Side-chain changes in an antibody Fv modelled against a putative pterin-4-alpha-carbinolamine dehydratase

The target was a putative pterin-4-alpha-carbinolamine dehydratase from Flavobacteriaceae, or possibly one domain of it: MTLLTQDAIEKKLLRFPDWEYYENAIHVEFEFDNFKDCFSAMSRIAFECEAQNHHPNWTNVYNILTISLSTHSANGVTEKDFKLAEAIETIVEVQE

The starting antibody Fv had these chains: VH: DVQLQESGPSLVKPSQTLSLTCSVTGDSISNRFWSWIRKFPGNRLEYMGYVNFGDRTTYNPSLKSRISITRDTSKNQYYLDLNSVTTEDTATYYCANLSGRYWGQGTLVTVSA VL: DIVLTQSPATLSVTPGNSVSLSCRASQSVGRKLHWYQQKSHESPRLLIKYASTRRSGIPSRFRGRGRGTRFRLSINSVETEDFGMYFCQQRFSKHRTFGGGTKLEIK

Predicted complex (target, then binder):
């Protein structure tokens, strides 16, 4: 489990255009059309977090979901954070 | 509600710098990513670039030698500077947040001698 | 750059009829394709996110579908307020690109 450099993080973020690196984590905000869609996405994300054994720091206010990813044991951002970010993006894109 | 308004000159001479301001109300520019898009005569849209929370920028590769997008959080404004313009830079310029939910009304800039 | 090719360039339709607009990407963009509407003298308006998700307030007659390189926007029973330009935009890469647009006009 290898801590990524800022250069490596920024290169990976080219494929995650809505995510930003700051405060030793990668962050995103998703705006859903309503609370039901937001909560449905969160539920699906939660199952993926359990499957990967990797969990976000996140906040939901009505239709806004804010997610911060870092790897606590590495004290920074690792490939695990991007693996989960990719799954989150897929869930949000397909949303049902 | 979030509102965006472009301002700046409507006429710029070739080789000069085109400078535009986007004024944002209803939200702090510190909370989102902000972009510039332009629409050429003939209805072609071109994404120019954006600025993020930390003043990091991502630019259209075809413009990267000439473009600068900056912000001033104290004025709740962000800016476009496009250097060395030619008549091919004549377009309607829009500011927008990165998600595309909020757009300004657009401002026509003509580059002409 | 990821090139988006929209067809047809112009589509003339009588209100009440249904239409389908095409957007083709030069490489796969997954589902990271949005649709915008722009009426005369207005700013672009986001209609569809992630190929198929309507933005809140967009009528159900608008329907997006597709993934990868081929996408369509359908408008069932076109209304007079629907005439204008339609653009697709890919958001798969940080350099977002737009299609050339389809003009929907009254027959």
């Amino acid at each position: 489990m290898t801590l990524l450099t800022q250069d490596a993080i920024e290169k990976k973020l080219l494929r995650f255009p809505d995510w930003e690196y700051y405060e030793n984590a990668i962050h995103v905000e998703f705006e859903f059309d309503n609370f039901k869609d937001c909560f449905s996405a969160m539920s699906r994300i939660a199952f993926e977090c359990e499957a990967q054994n990797h969990h976000p720091n996140w906040t939901n206010v009505y239709n806004i979901l804010t997610i911060s990813l870092s790897t606590h044991s590495a004290n920074g951002v690792t490939e695990k954070d991007f693996k989960l970010a990719e799954a989150i993006e897929t869930i949000v894109e397909v949303q049902e | 509600d979030v509102q965006l308004q472009e301002s700046g000159p409507s006429l710029v001479k070739p080789s000069q710098t085109l400078s535009l301001t986007c004024s944002v109300t209803g939200d702090s520019i510190s909370n989102r990513f902000w972009s510039w898009i332009r629409k050429f005569p003939g209805n072609r849209l071109e994404y120019m670039g954006y600025v993020n929370f930390g003043d990091r920028t991502t630019y259209n590769p075809s413009l990267k030698s000439r473009i600068s997008i900056t912000r001033d959080t104290s004025k709740n404004q962000y800016y476009l500077d496009l250097n060395s313009v030619t008549t091919e830079d004549t377009a309607t310029y829009y500011c927008a947040n990165l998600s595309g939910r909020y757009w300004g009304q657009g401002t026509l800039v003509t580059v002409s001698a | 750059d990821i090139v988006l090719t929209q067809s047809p360039a112009t589509l003339s339709v009588t209100p009440g009829n249904s239409v389908s607009l095409s957007c083709r990407a030069s490489q796969s963009v997954g589902r990271k394709l949005h649709w915008y509407q722009q009426k005369s003298h207005e700013s672009p308006r986001l209609l569809i996110k992630y190929a198929s998700t309507r933005r809140s307030g967009i009528p159900s007659r608008f329907r997006g579908r597709g993934r990868g390189t081929r996408f369509r926007l359908s408008i069932n029973s076109v209304e007079t307020e629907d005439f204008g330009m339609y653009f697709c935009q890919q958001r798969f890469s940080k350099h977002r690109t737009f299609g050339g647009g389809t003009k929907l006009e009254i027959k």

The site was rich in acidic residues. It spanned strands bearing Glu20, Tyr22 and Glu31, loops bearing Pro17, Asp18 and Asp33, and a helix bearing Glu89, Val92 and Glu93. Antibody residues are prefixed H: (heavy) or L: (light) and numbered sequentially along each chain; target residues have no prefix. All structures and all judgements of binding here came from computed scores, not experiments. Each variant was compared with the parent, the best design up to that point.

The first variant, L:F92L in CDR-L3, scored below the parent. L:Phe92 had only grazed Leu14, yet with leucine the complex could not be modelled with confidence. So marginal a contact did not explain the loss, though the ring may have helped shape the loop.

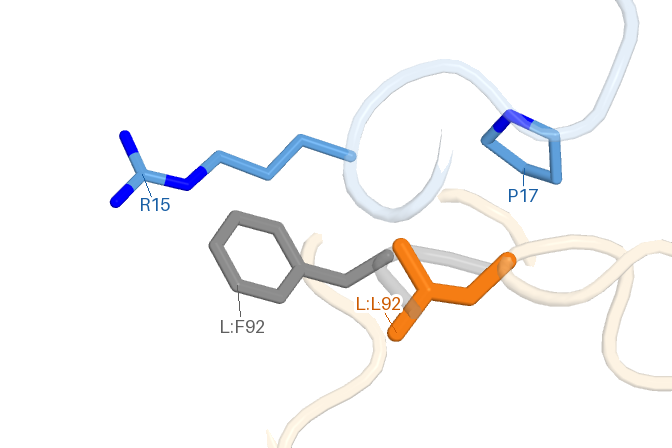
L:F92L near Arg15 and Pro17, with the old side chain gray, the new one orange and target residues blue, as in all close-ups. Each close-up shows one of several predicted models, with close polar atoms joined by dashes; some don't hold up in repeat predictions, and the text doesn't count them.

L:Y50D, in CDR-L2, was inferior by the score. The tyrosine had rested against Val92 and Glu93 on the helix, and the variant had no reliable placement. Aspartate probably gave up that broad contact surface while bringing a negative charge close to the helical glutamates.

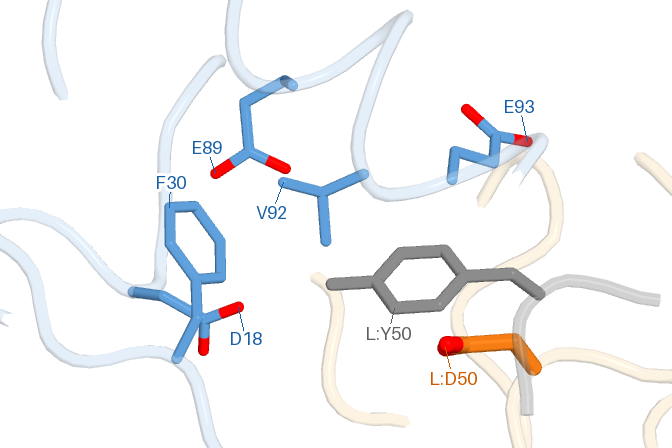
L:Y50D with Asp18, Glu89, Val92 and Glu93.

The CDR-H2 mutation H:N52L also scored below the parent. H:Asn52 had lain against Glu20, while the binding mode with leucine was uncertain. The two side chains are similar in size, but only the amide can donate a hydrogen bond, which plausibly made it the better neighbour for a carboxylate.

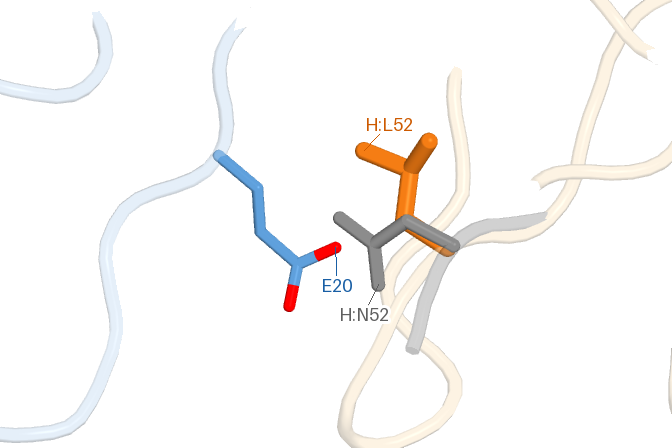
H:N52L beside Glu20, with the variant laid onto the parent's pose.

Combining L:R91I/F92L in CDR-L3 gave an inferior score. L:Arg91 had been at the fringe of Pro17 and Asp18, and L:Phe92 at the fringe of Leu14; no dependable pose remained. Removing a positive charge near Asp18 may have hurt, but L:F92L had already lowered the score alone, so the cost of isoleucine was unknown.

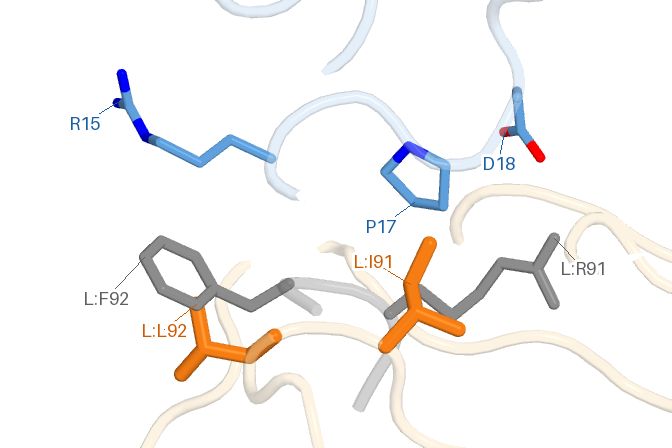
L:R91I/F92L with Arg15, Pro17 and Asp18.

With H:R56G in CDR-H2, the score fell below the parent's. The arginine had made only glancing contact with Glu10, yet the glycine variant could not be placed confidently. Weaker long-range attraction to the acidic surface, or a more flexible loop, could have been responsible.

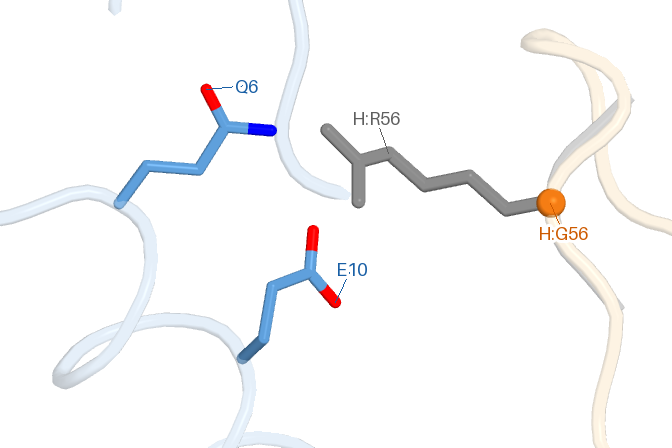
H:R56G near Gln6 and Glu10, with the variant laid onto the parent's pose.

H:F33T/F53H, spanning CDR-H1 and CDR-H2, was superior by the score and became the parent. H:Phe33 had scarcely reached Glu20, whereas threonine hydrogen-bonded to Glu29 through both backbone and side chain. At H:53, a ring leaning on Tyr22 gave way to a histidine hydrogen-bonded to it. Polar groups appeared to suit these exposed strand residues, although neither mutation could be credited separately.

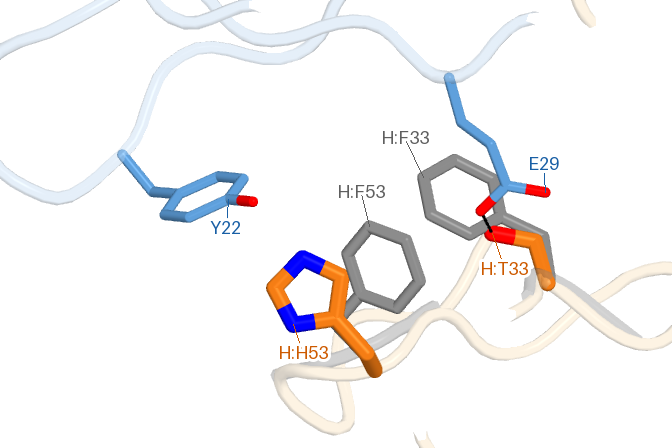
H:F33T/F53H with Tyr22 and Glu29, the old binder laid onto the new pose.

L:R55A/S93G, in CDR-L2 and CDR-L3, scored far below the new parent. L:Arg55 had just brushed Asp33, and L:Ser93 had brushed Pro17; the variant's position on the target was unresolved. These faint contacts did not account for so large a drop. Lost charge and added loop flexibility were both possible causes.

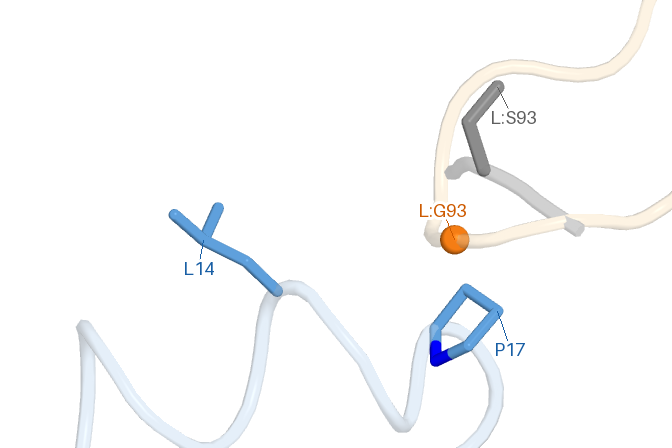
L:S93G near Leu14 and Pro17, with the variant laid onto the parent's pose.

L:S56L, in CDR-L2, proved inferior by the score. Like serine, leucine sat against Asp33 and hydrogen-bonded to it through the backbone. Elsewhere, L:Arg31 replaced L:Lys32 as the salt-bridge partner of Glu93, and H:Arg101 gained a hydrogen bond to the Phe32 backbone. The contacts gave no clear explanation, though a larger hydrophobic group may have been ill suited beside an aspartate.

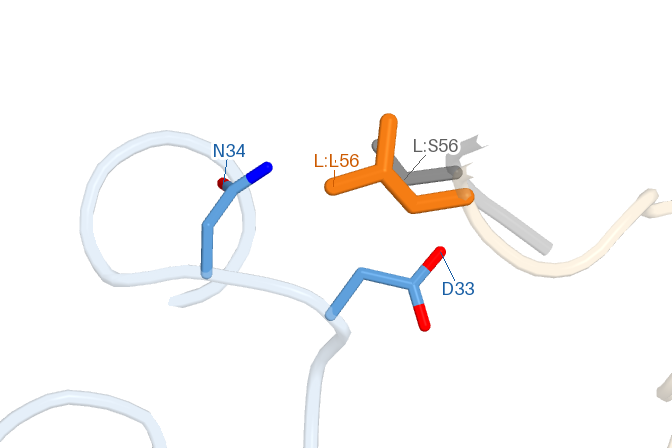
L:S56L with Asp33 and Asn34.

H:T33F/R56I, which restored the CDR-H1 phenylalanine and altered CDR-H2, scored below the parent. H:Thr33 had been hydrogen-bonded to Glu29, and H:Arg56 by now formed a salt bridge with Glu20 and lay along Tyr22. No trustworthy pose was found. Neither hydrophobic side chain could reproduce the polar interactions, but their shares of the loss could not be separated.

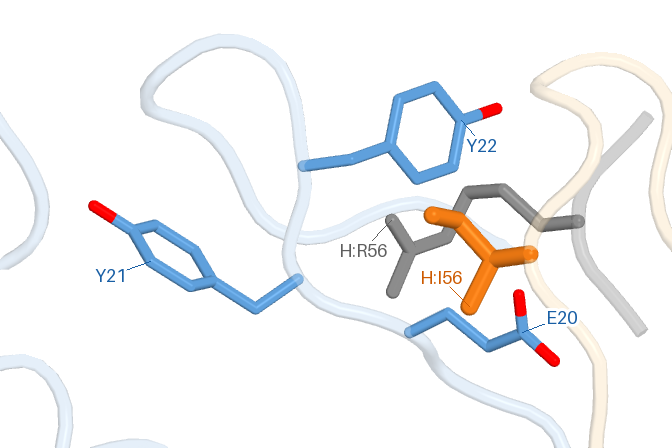
H:R56I with Glu20, Tyr21 and Tyr22.

The charge reversal L:K94E in CDR-L3 was far inferior by the score. The lysine had rested on Pro17 and hydrogen-bonded to the backbone of Pro17 and Trp19, whereas the variant lacked a well-defined binding mode. Glutamate cannot donate to backbone carbonyls and was probably also repelled by nearby Asp18 and Glu20.

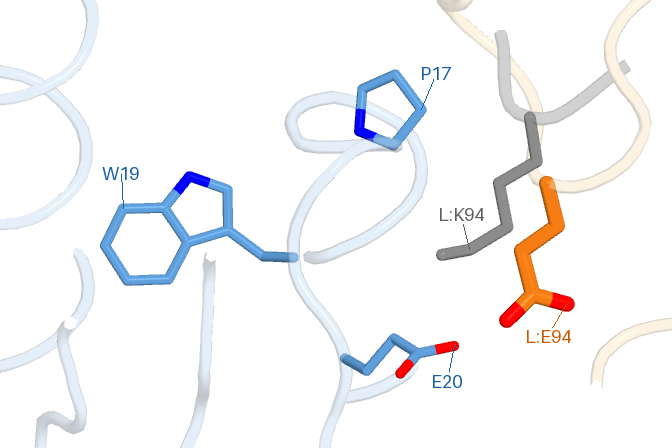
L:K94E with Pro17, Trp19 and Glu20.

H:R32L, in CDR-H1, scored about level with the parent and was not kept. Arginine had formed a salt bridge with Glu31 and touched Ile64; leucine gave up the bridge but nestled against Glu29 and Ile64. Meanwhile L:Lys32 lost its bridge to Glu93, L:Arg31 met that residue and L:Thr53 met Glu96. Nonpolar contact near Ile64 may have offset the missing charge.

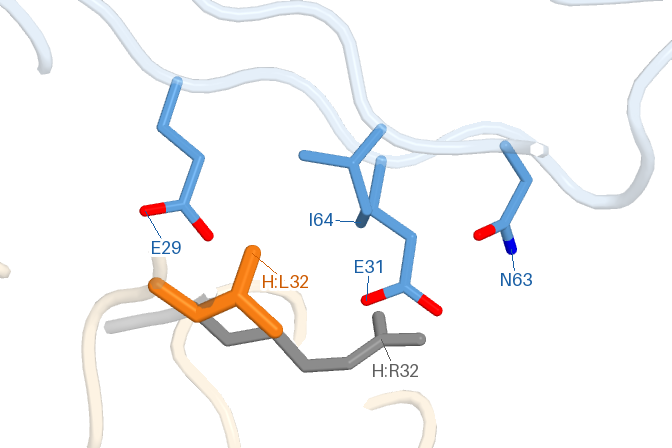
H:R32L with Glu29, Glu31, Asn63 and Ile64.

In CDR-L1, L:K32N was inferior by the score. The lysine had bridged to Asp18, Glu89 and Glu93, while asparagine kept no consistent contact. L:Arg31 took up a salt bridge with Glu93, evidently without making up the difference. A short, neutral amide seemed to lack the reach and charge for this acidic cluster.

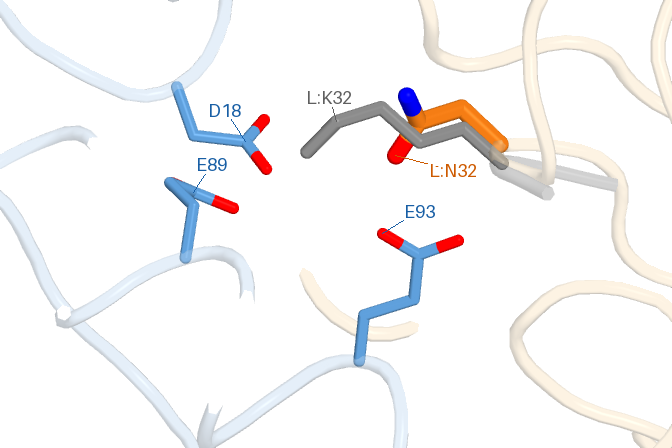
L:K32N with Asp18, Glu89 and Glu93.

H:R32Y, in CDR-H1, scored far below the parent. The arginine's contacts with Glu31 and Ile64 gave way to a complex that could not be predicted reliably. Since leucine had been tolerated, lost charge alone was an unlikely cause; the bulky, rigid ring more probably fitted poorly.

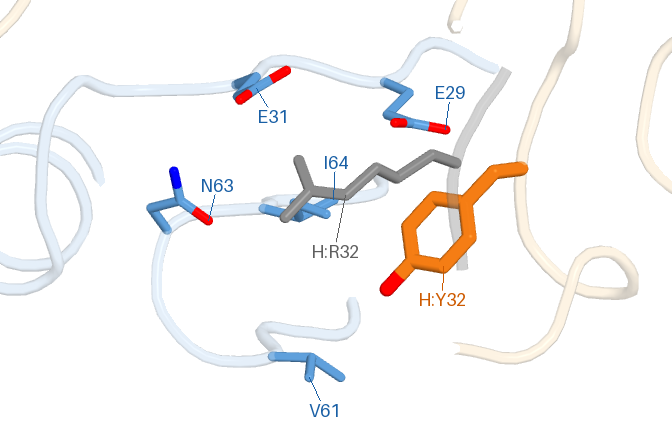
H:R32Y with Glu29, Glu31, Asn63 and Ile64.

L:T53N, in CDR-L2, scored above the parent and was carried forward. Threonine had hovered at the edge of Glu93 and Gln95, whereas asparagine hydrogen-bonded to the Glu93 backbone. Its amide probably reached a carbonyl left available at the end of the helix. The gain came despite the loss of a salt bridge between H:Arg101 and Asp33.

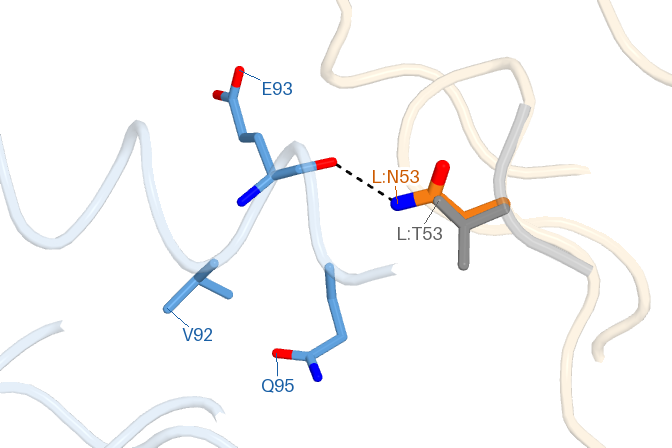
L:T53N with Val92, Glu93 and Gln95.

The CDR-L1 mutation L:K32H was inferior to this parent by the score. Salt bridges from lysine to Glu89 and Glu93 dwindled to a faint contact between histidine and Glu89. Histidine is shorter and mostly uncharged at neutral pH, so this result, like that for asparagine, suggested a need for a long cationic side chain.

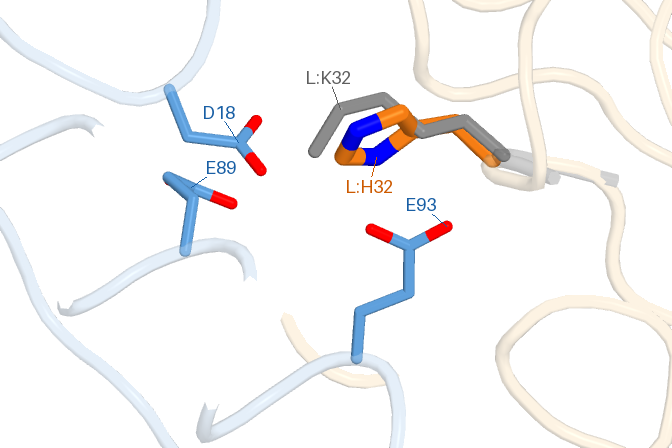
L:K32H with Asp18, Glu89 and Glu93.

H:L98K, in CDR-H3, was far superior by the score and became the parent. Leucine had made no lasting contact with the target, but lysine formed a salt bridge with Asp18. Turning an unengaged hydrophobic residue into a charged partner apparently outweighed the loss of the backbone hydrogen bond from H:Thr33 to Glu29.

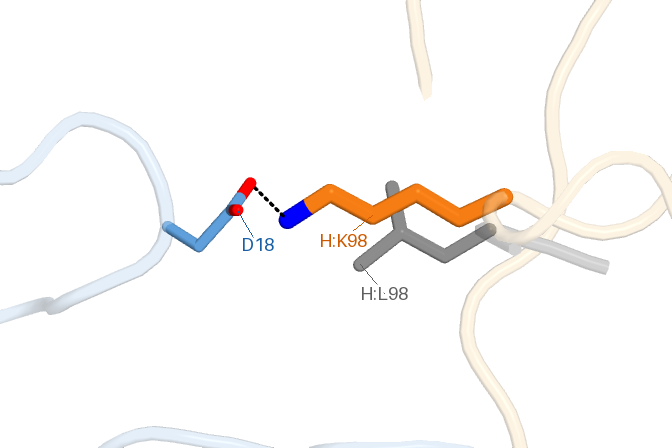
H:L98K with Asp18.

H:H53L/L:S93T, in CDR-H2 and CDR-L3, scored below the parent. Histidine had by then only skirted Tyr22 and Glu29, and leucine settled against Glu29; at L:93, threonine remained as marginal to Pro17 as serine had been. H:Thr33 regained its backbone bond to Glu29, but H:Arg56 lost a hydrogen bond to Tyr22. That loss may have mattered, though neither mutation was tested alone.

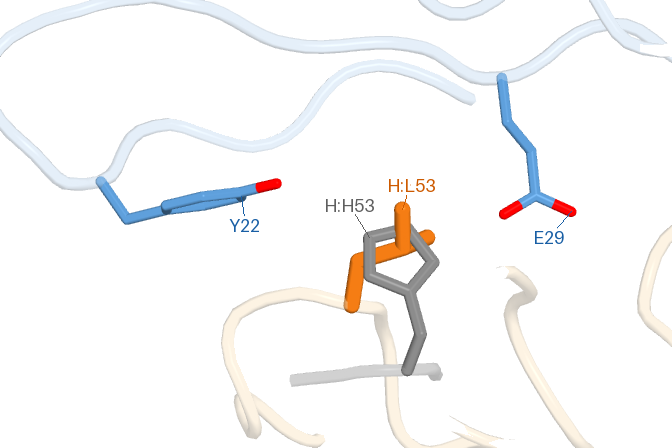
H:H53L with Tyr22 and Glu29.

The best design overall therefore carried H:F33T/F53H/L98K and L:T53N. It scored far above the starting antibody and had a confidently predicted interface. Its chains were: VH: DVQLQESGPSLVKPSQTLSLTCSVTGDSISNRTWSWIRKFPGNRLEYMGYVNHGDRTTYNPSLKSRISITRDTSKNQYYLDLNSVTTEDTATYYCANKSGRYWGQGTLVTVSA VL: DIVLTQSPATLSVTPGNSVSLSCRASQSVGRKLHWYQQKSHESPRLLIKYASNRRSGIPSRFRGRGRGTRFRLSINSVETEDFGMYFCQQRFSKHRTFGGGTKLEIK

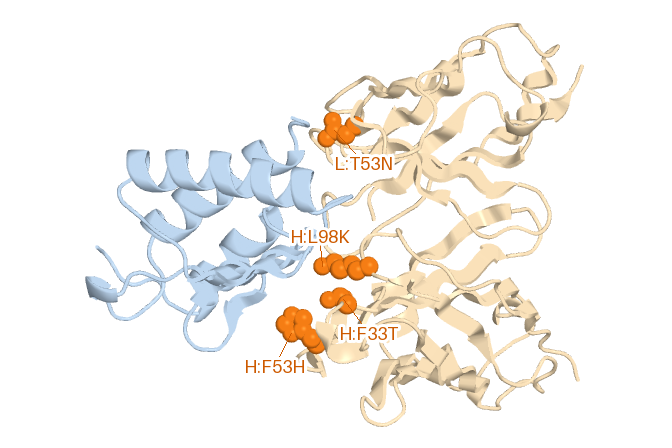
The whole final complex, with the target pale blue, the binder pale orange and side chains that differ from the start as orange spheres.

Taken together, the predictions favored long, positively charged side chains aimed at the target's carboxylates. In the final model H:Lys98 and L:Arg96 paired with Asp18, L:Lys32 with Glu89 and Glu93, H:Arg56 with Glu20, H:Arg32 with Glu31, and the framework residue L:Lys49 with Asp33. Single mutations supported lysine most clearly at H:98 and L:32, and also at L:94, where it bound the Pro17 backbone. Charge appeared dispensable at H:32, which accepted leucine but not tyrosine.

Around these charges, the models favored compact polar residues: asparagine at H:52 for Glu20, asparagine at L:53 for the Glu93 backbone, and serine at L:56 beside Asp33. Tyrosine at L:50 covered Val92 and Glu93. H:Asn97 and H:Ser99 bonded to Glu31, H:Arg101 to the backbone of Phe32 and Asp33, and the L:Arg54 backbone to Gln95, although these positions were never varied. Threonine at H:33 and histidine at H:53 were favored as a pair, even though neither was a main contact in the final model.

The predictions disfavored acidic residues at L:50 and L:94, shorter neutral replacements for L:Lys32, and leucine at H:52 or L:56. They also argued against trimming residues such as L:Phe92 or H:Arg56 on the strength of a faint contact, since both changes lowered the score when those residues seemed to be doing little.